# Shaping a minibinder against a JAB domain-containing protein

The site considered here poses a problem of mixed chemistry. It combines a β-strand whose backbone needs hydrogen-bond partners, a helix bearing both nonpolar and amide side chains, and loops carrying charges of either sign. A binder must cover the nonpolar surface while compensating the polar groups for the water it displaces.

The target is a JAB domain-containing protein from Alphaproteobacteria, or possibly one domain of it: MRPSLTQVSSVGVPKPVADATHAALFAAGRRGLEGMALWAGTQDGTAFHVREAIVPQQKGIRSDHGLAVMVDAPELQRINLHLYQAELRLLAQIHSHPTHAFHSEMDDEYAITTALGSFSIVVPDFAVDPFSIARCATYRLSPRPWWKPGSRPYWASVSARAAASMITILKD

The starting design is a 68-residue minibinder: MINIFGSDEEREKLYQLLAENYFELYKEARRRGFRDPEALFREFLPIIENEDDIEAIYRIFRELERRQ

Computed backbone of the complex, before any changes:
Amino acid sequence: MRPSLTQVSSVGVPKPVADATHAALFAAGRRGLEGMALWAGTQDGTAFHVREAIVPQQKGIRSDHGLAVMVDAPELQRINLHLYQAELRLLAQIHSHPTHAFHSEMDDEYAITTALGSFSIVVPDFAVDPFSIARCATYRLSPRPWWKPGSRPYWASVSARAAASMITILKD
Amino acid sequence: MINIFGSDEEREKLYQLLAENYFELYKEARRRGFRDPEALFREFLPIIENEDDIEAIYRIFRELERRQ
């Protein structure tokens, strides 16, 4: 049985992983589209070591009701098999927004990462600026408190300062 | 906004594909003498950690087993 991601208090992200993430989001943004990537790695107690960025095949959608990015079922199956074979755990999803970084109701409902303690990171402004956790909106999948309706976990906001102290982009 | 599945239909498609993928892996395990499909099932699904979703996928796997 794997330890819970809720125990994680520090996340190390190698610079090449952060750079690959940013490049993918930036490229989508140059076309006026949202992009996304996933972070996978290994857990050592309270420390999580990100090993790779996964940039799924993805479809940017532009409509009168806003922008979205979709990842279809065959691609998610491919990613599942990869994670299984490489013995990696999915820690986080990272995606971009045109302007403001926030978690929409759709982001809440249809997230790829479903483990308690996993992260969702939203990058503002089509990712045009250098990647920085401090500029992102960070959420953590958390147990539902008694005063909130429903029984499912929810995406709790993590302050930018707390997220930047917990998630470190490692220099080479 | 990110919309990973886009619909309940796409989610159901994913569950079907994962169950089929596990069914193929389990056939190989059976050839090696392993007889407990439930014991390996959770380890096969690193992308799915919600128990209700795991159970839904397991039910599909059992139906595939029944139909062989």

All structures and binding effects described here are computed, and none is measured. The binder's N-terminal strand pairs with the target's Leu67 and Val69, while its first helix and the loop around Pro46 cover the target helix from Ala73 to Tyr84. Each variant is built on, and compared with, the best design so far, called the baseline.

## 1. I4Y + I47Y

The I4Y + I47Y variant scores far below the starting design. The binder's strand residue Ile4 and loop residue Ile47 both lie against the target's Leu76 and Ile112. With two tyrosines, no reliable complex is predicted, perhaps because this shared nonpolar patch cannot accommodate both phenol rings.

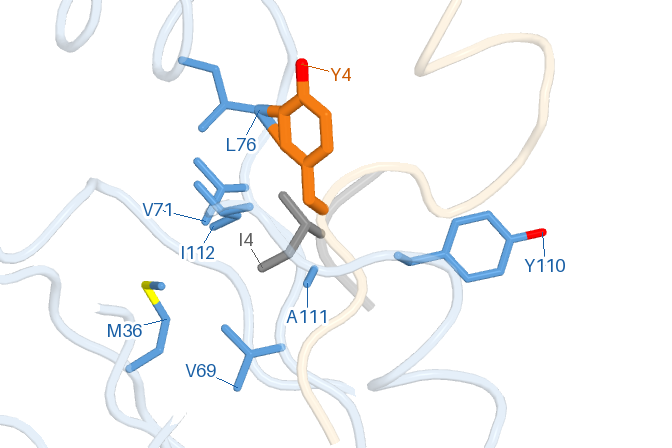
I4Y near the target's Leu76, Tyr110 and Ile112, with the old side chain in gray, the new one in orange and target residues in blue. Dashes in these pictures mark polar contacts in a single prediction; the description keeps to bonds found in a majority of the models.

## 2. R11Y + L14Y + I47W

Together, R11Y + L14Y + I47W are predicted to be severely damaging. In the binder's first helix, Arg11 only grazes the target's Tyr110, but Leu14 rests on its Ala73, Leu76 and Gln77, and Ile47 adjoins Leu76 too. The variant cannot be placed with confidence; crowding by aromatic rings is a plausible cause.

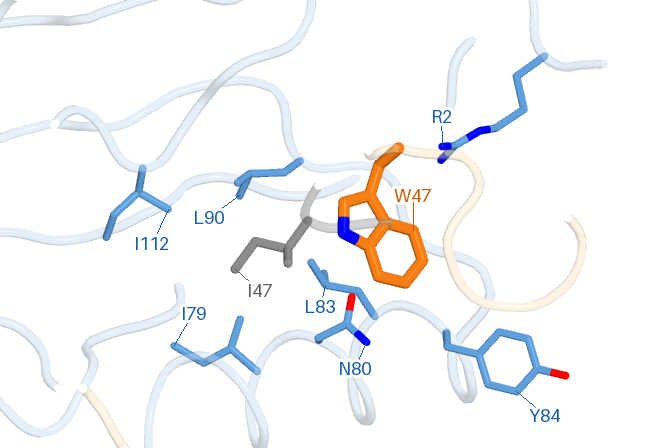
I47W, laid onto the baseline's pose, near the target's Asn80, Leu83 and Ile112.

## 3. M1G + N3I + N21S

With M1G + N3I + N21S, the design is expected to be a stronger binder. Gly1 keeps the backbone hydrogen bonds to the target's Glu34, Leu67 and Val69 but gives up methionine's packing on Ala68 and Met106. Ile3, whose branched side chain suits a strand, takes over that packing. In the first helix, Ser21 hydrogen-bonds to the target's Gln77, which Asn21 hardly reaches. Any of these may contribute, and all three enter the baseline.

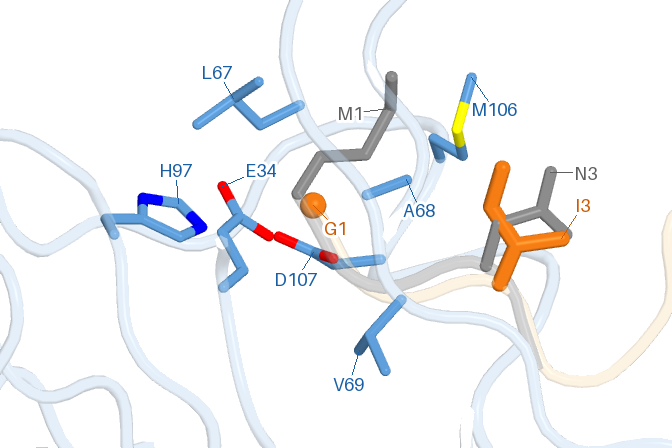
M1G and N3I beside the target's Glu34, Leu67, Ala68, Val69 and Met106.

## 4. G6A + I47L + R67K

The G6A + I47L + R67K variant scores about level with the baseline and is not retained. Like isoleucine, the binder's Leu47 contacts the target's Leu76 and Asn80 and keeps a backbone hydrogen bond to Asn80, so the isomers appear interchangeable here. Binder position 6 still only brushes the target's Met70, and position 67, in the third helix, has no lasting contact.

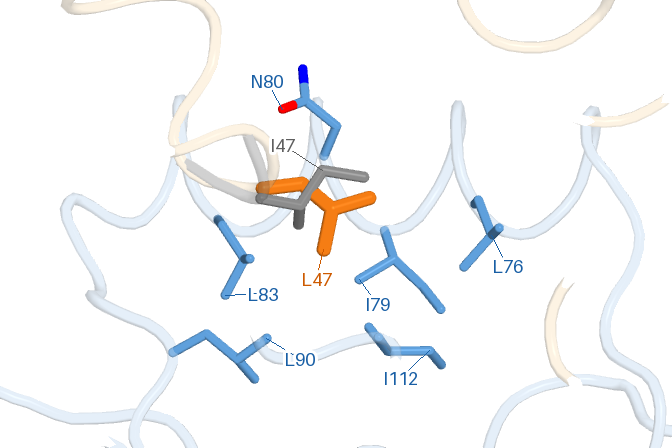
I47L near the target's Leu76, Asn80 and Leu83.

## 5. L14S + I47L + E49D + N50L

Combining L14S + I47L + E49D + N50L is expected to give a much weaker binder, with no dependable binding geometry. Serine removes most of the nonpolar surface that Leu14 presents to the target helix, and aspartate shortens the loop side chain that forms a salt bridge with the target's Arg2. These seem likelier causes than the previously tolerated Leu47 or position 50, which has no steady target contact in the baseline.

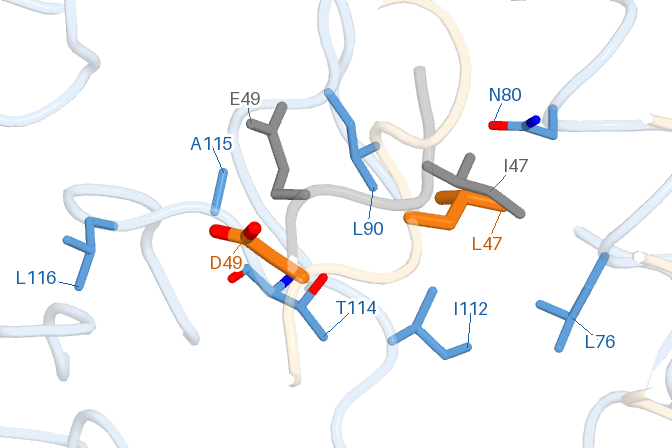
I47L and E49D near the target's Leu76, Asn80, Thr114 and Ala115.

## 6. E10Y + I47V

E10Y + I47V scores well below the baseline, by a large margin. The binder's Glu10 hydrogen-bonds to the backbone of the target's Ala73, at the start of a helix, where a carboxylate is generally favorable. Tyr10 loses that bond and leans on Asp72 instead. The shorter Val47 touches the target's Ile79 rather than Leu76. Either change could account for the decline.

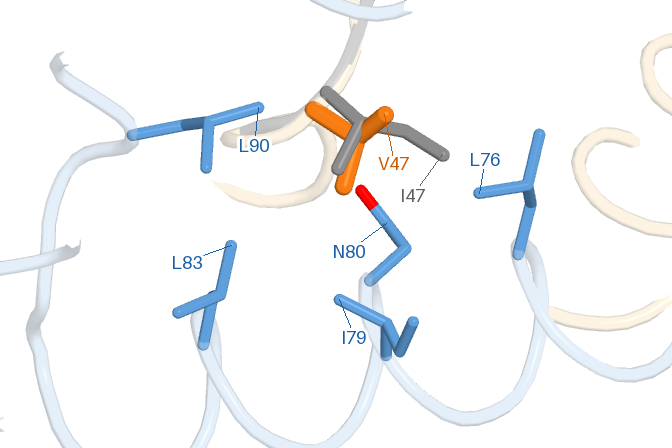
I47V near the target's Leu76, Ile79 and Asn80.

## 7. I2M + E10R + F44M

The prediction for I2M + E10R + F44M is one of severe damage. In the baseline, the binder's Ile2 fits among the target's Met36, Val69 and His95, and Phe44, in the second helix, lies on its Leu81 and Tyr84. Flexible methionines may fit these surfaces less well, and arginine reverses the charge facing the target's Ala73. No trustworthy pose emerges to distinguish these explanations.

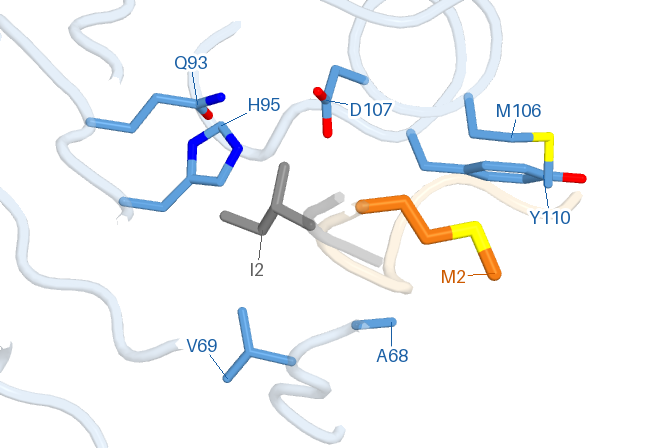
I2M near the target's Val69, His95 and Asp107.

## 8. L18F + E43A

The pair L18F + E43A is expected to make a far weaker binder. In the first helix, Phe18 retains leucine's contacts with the target's Gln77 and Asn80 and also reaches Leu76. However, the binder's Lys13, Leu14 and Ile47 lose contact with the target's Ala73, Gln77 and Leu76, respectively, suggesting that the ring displaces its neighbors. Position 43 is marginal to the interface either way, although its contribution cannot be excluded.

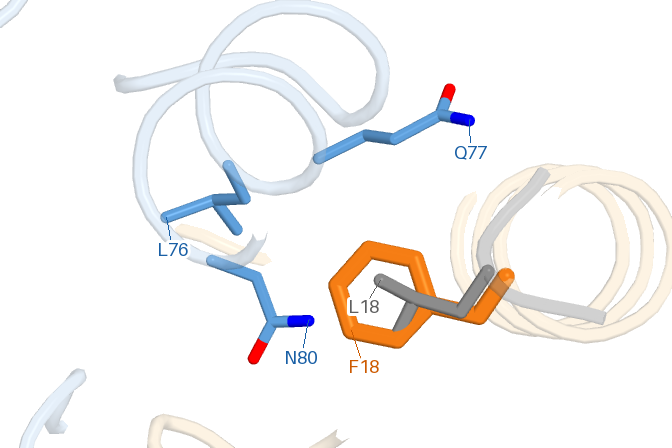
L18F against the target's Leu76, Gln77 and Asn80.

## 9. I3L + L18F + I47V + E49D

I3L + L18F + I47V + E49D scores far below the baseline. Leucine removes the β-branching of the binder's Ile3, which lies on the target's Ala68 and Met106, and the other three replacements have each appeared in a poorly scoring variant. The complex is too uncertain for new contacts to be assigned or the responsibility divided.

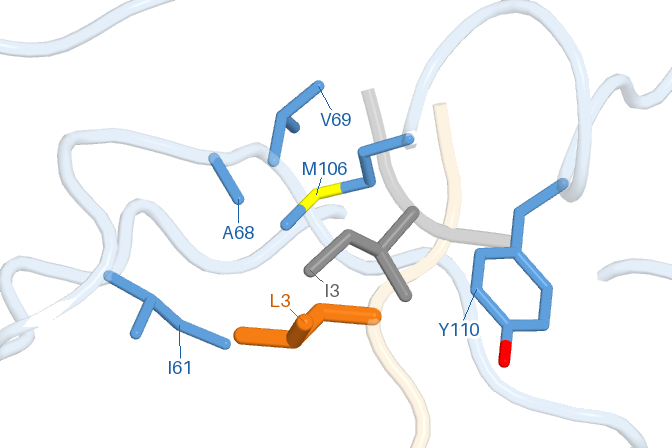
I3L near the target's Ala68, Val69 and Met106.

## 10. E10I + L45H

Introducing E10I + L45H is predicted to be strongly damaging. The binder's Ile10 touches the target's Met70 and Ala73 but, like tyrosine, lacks glutamate's hydrogen bond to the Ala73 backbone. Nonpolar contact seems a poor substitute for that bond. His45 remains peripheral, although its loop neighbor Ile47 shifts from the target's Leu76 to Ile79, so it may also contribute.

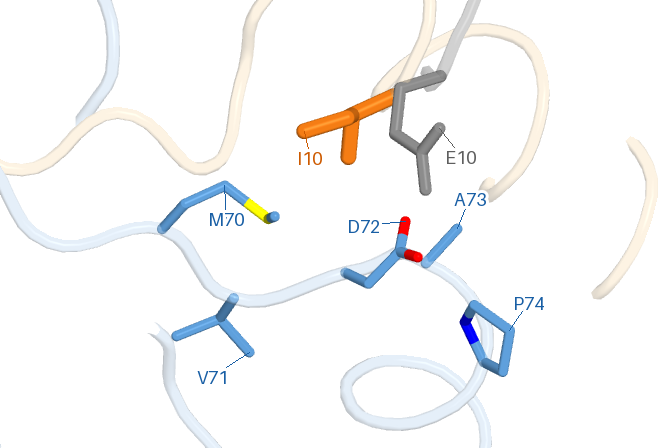
E10I beside the target's Met70, Asp72 and Ala73.

## 11. G1M + R35K + F44H + E55Q

A much weaker binder is expected from G1M + R35K + F44H + E55Q. The restored Met1 loses glycine's backbone hydrogen bonds to the target's Glu34, Leu67 and Val69. Methionine makes those bonds in the starting design, so it may now be competing for space with Ile3. His44 hydrogen-bonds to the target's Tyr84 but no longer covers Leu81. Binder positions 35 and 55 make no sustained target contact.

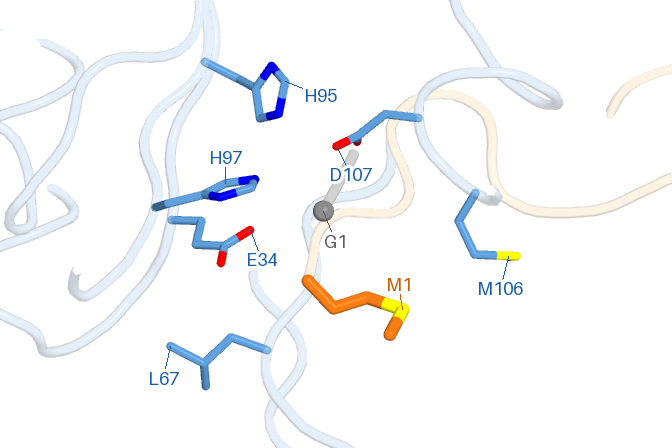
G1M near the target's Glu34, Leu67 and Met106.

## 12. I3M + I4W + F5R + F44Y

The I3M + I4W + F5R + F44Y variant scores below the baseline. The binder's Trp4 contacts the target's Val71, Leu76, Tyr110 and Ile112, and its side chain hydrogen-bonds to the backbone of Tyr110 and Ala111, but the backbone-to-backbone bond with Tyr110 disappears. Met3 leaves the target's Ala68, Arg5 gives up phenylalanine's packing on Leu76, and Tyr44 behaves like Phe44. The new contacts apparently do not offset the losses.

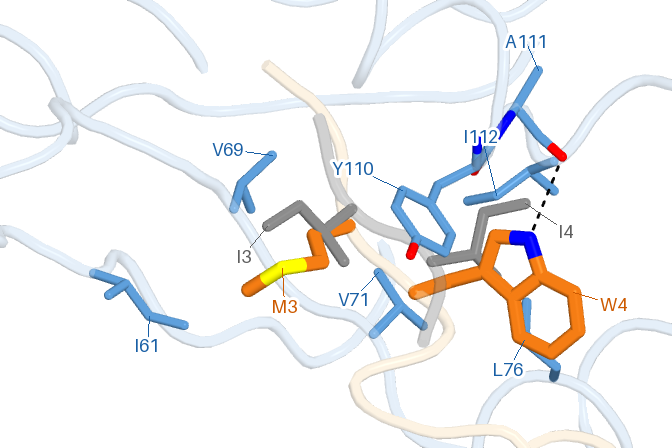
I4W and I3M near the target's Val69, Val71, Tyr110 and Ile112.

## 13. I4G + I47L

I4G + I47L is predicted to be advantageous, and both replacements join the baseline. The binder's Gly4 sheds its packing on the target's Tyr110, Ala111 and Ile112 but keeps the backbone bond to Tyr110, which Ile3 now also touches. Leu47 preserves the contacts of isoleucine. Its apparent neutrality in variant 4 points toward glycine as the source of the gain, without proving it. Removing a side chain may let the strand settle more comfortably.

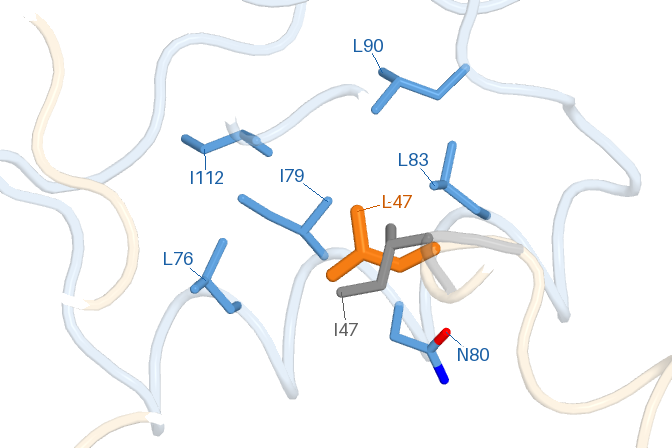
I47L beside the target's Leu76, Asn80 and Ile112.

## 14. L45Q + P46M

With L45Q + P46M, the design scores far below the baseline, and its placement becomes unreliable. The binder's Leu45 scarcely meets the target, whereas Pro46 sits against the target's Asn80, Leu83 and Tyr84. Losing proline's compact, rigid ring may loosen the loop, though glutamine could also disturb the binder's own packing.

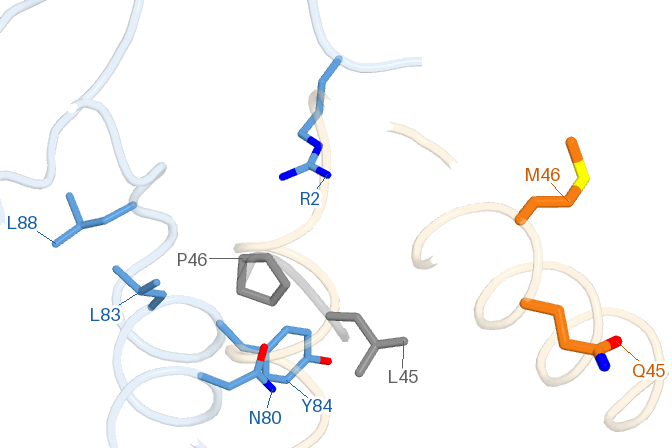
P46M and L45Q, laid onto the baseline's pose, near the target's Asn80, Leu83 and Tyr84.

## 15. I2V + I3V + F5I + L25K

The replacements I2V + I3V + F5I + L25K are expected to give a stronger binder, and all four are carried forward. The binder's strand slides by one residue. Val2 inherits Gly1's backbone bonds to the target's Leu67 and Val69, Val3 succeeds Ile2 on Met36 and His95, and Gly4 pairs with Val69. Ile5 assumes the backbone bond to the target's Tyr110 while packing on that residue and Leu76. Gly1 gains a bond to the target's His97, and Lys25 keeps leucine's contact with Tyr84. The new alignment, formed with β-branched residues well suited to strand pairing, plausibly explains the gain.

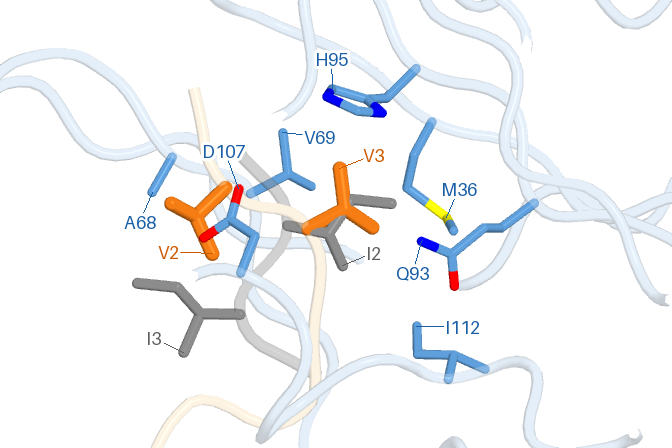
I2V and I3V near the target's Met36, Val69 and His95.

## 16. L14M + L18M + E49M

L14M + L18M + E49M is predicted to be highly damaging. The binder's Met49 still meets the target's Thr114 and Ala115 but, being uncharged, forfeits the salt bridges to Arg2 and Arg89. Met14 loses the target's Gln77, while Met18 retains leucine's partners. The missing charge is the most evident explanation, although greater side-chain flexibility in the helix may add to the cost.

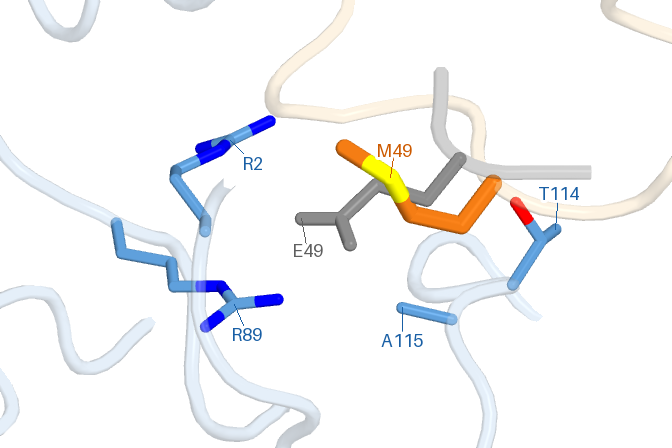
E49M near the target's Arg2, Arg89, Thr114 and Ala115.

## 17. D8N + R11Q + K13H + P46Y

The D8N + R11Q + K13H + P46Y variant scores far below the baseline and yields no credible complex. In the baseline's first helix, Asp8 hydrogen-bonds to the target's Tyr110, Arg11 bonds to its Glu109 backbone, and Lys13 rests on its Ala73. Neutralizing positions 8 and 11 could ease repulsion from the target's Glu109 and Arg152, but any benefit is outweighed, possibly by weaker hydrogen bonds or the loss of Pro46.

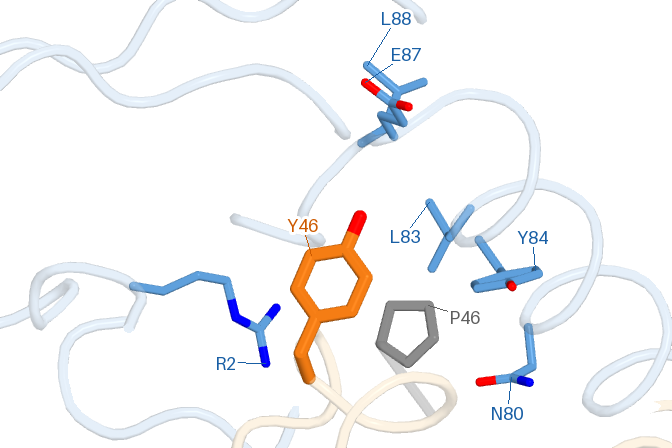
P46Y, laid onto the baseline's pose, near the target's Asn80, Leu83 and Tyr84.

## What the target asks of a binder

The best design is variant 15, which also carries the replacements of variants 3 and 13: GVVGIGSDEEREKLYQLLAESYFEKYKEARRRGFRDPEALFREFLPLIENEDDIEAIYRIFRELERRQ

It scores far above the starting design, and its interface is predicted with confidence.

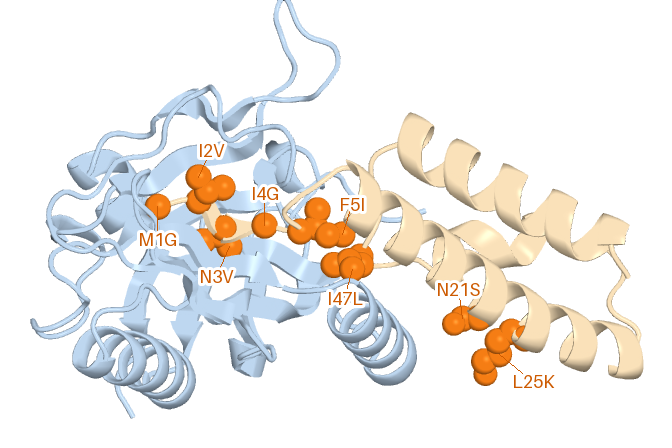
The final complex, with the target in pale blue, the binder in pale orange and side chains that differ from the start as orange spheres.

The predictions favor a slim N-terminal strand that pairs its backbone with the target's Leu67, Val69, Val71 and Tyr110. In the best design, this means glycine at binder positions 1 and 4 and β-branched residues at 2, 3 and 5.

Against the target helix, they favor leucine at binder positions 14, 17 and 18, leucine or isoleucine at 47, phenylalanine at 44 and proline at 46. Polar anchors complete the interface: the binder's Glu10 bonds to the target's Ala73 backbone, Ser21 to its Gln77, and Glu49 to its Arg2 and Arg89.

Because replacements are always assessed in groups, these preferences are inferences. The predictions argue against aromatic rings at binder positions 4, 14, 18 and 47, against replacing Pro46 or either anchoring glutamate, and against adding bulk at the expense of existing hydrogen bonds.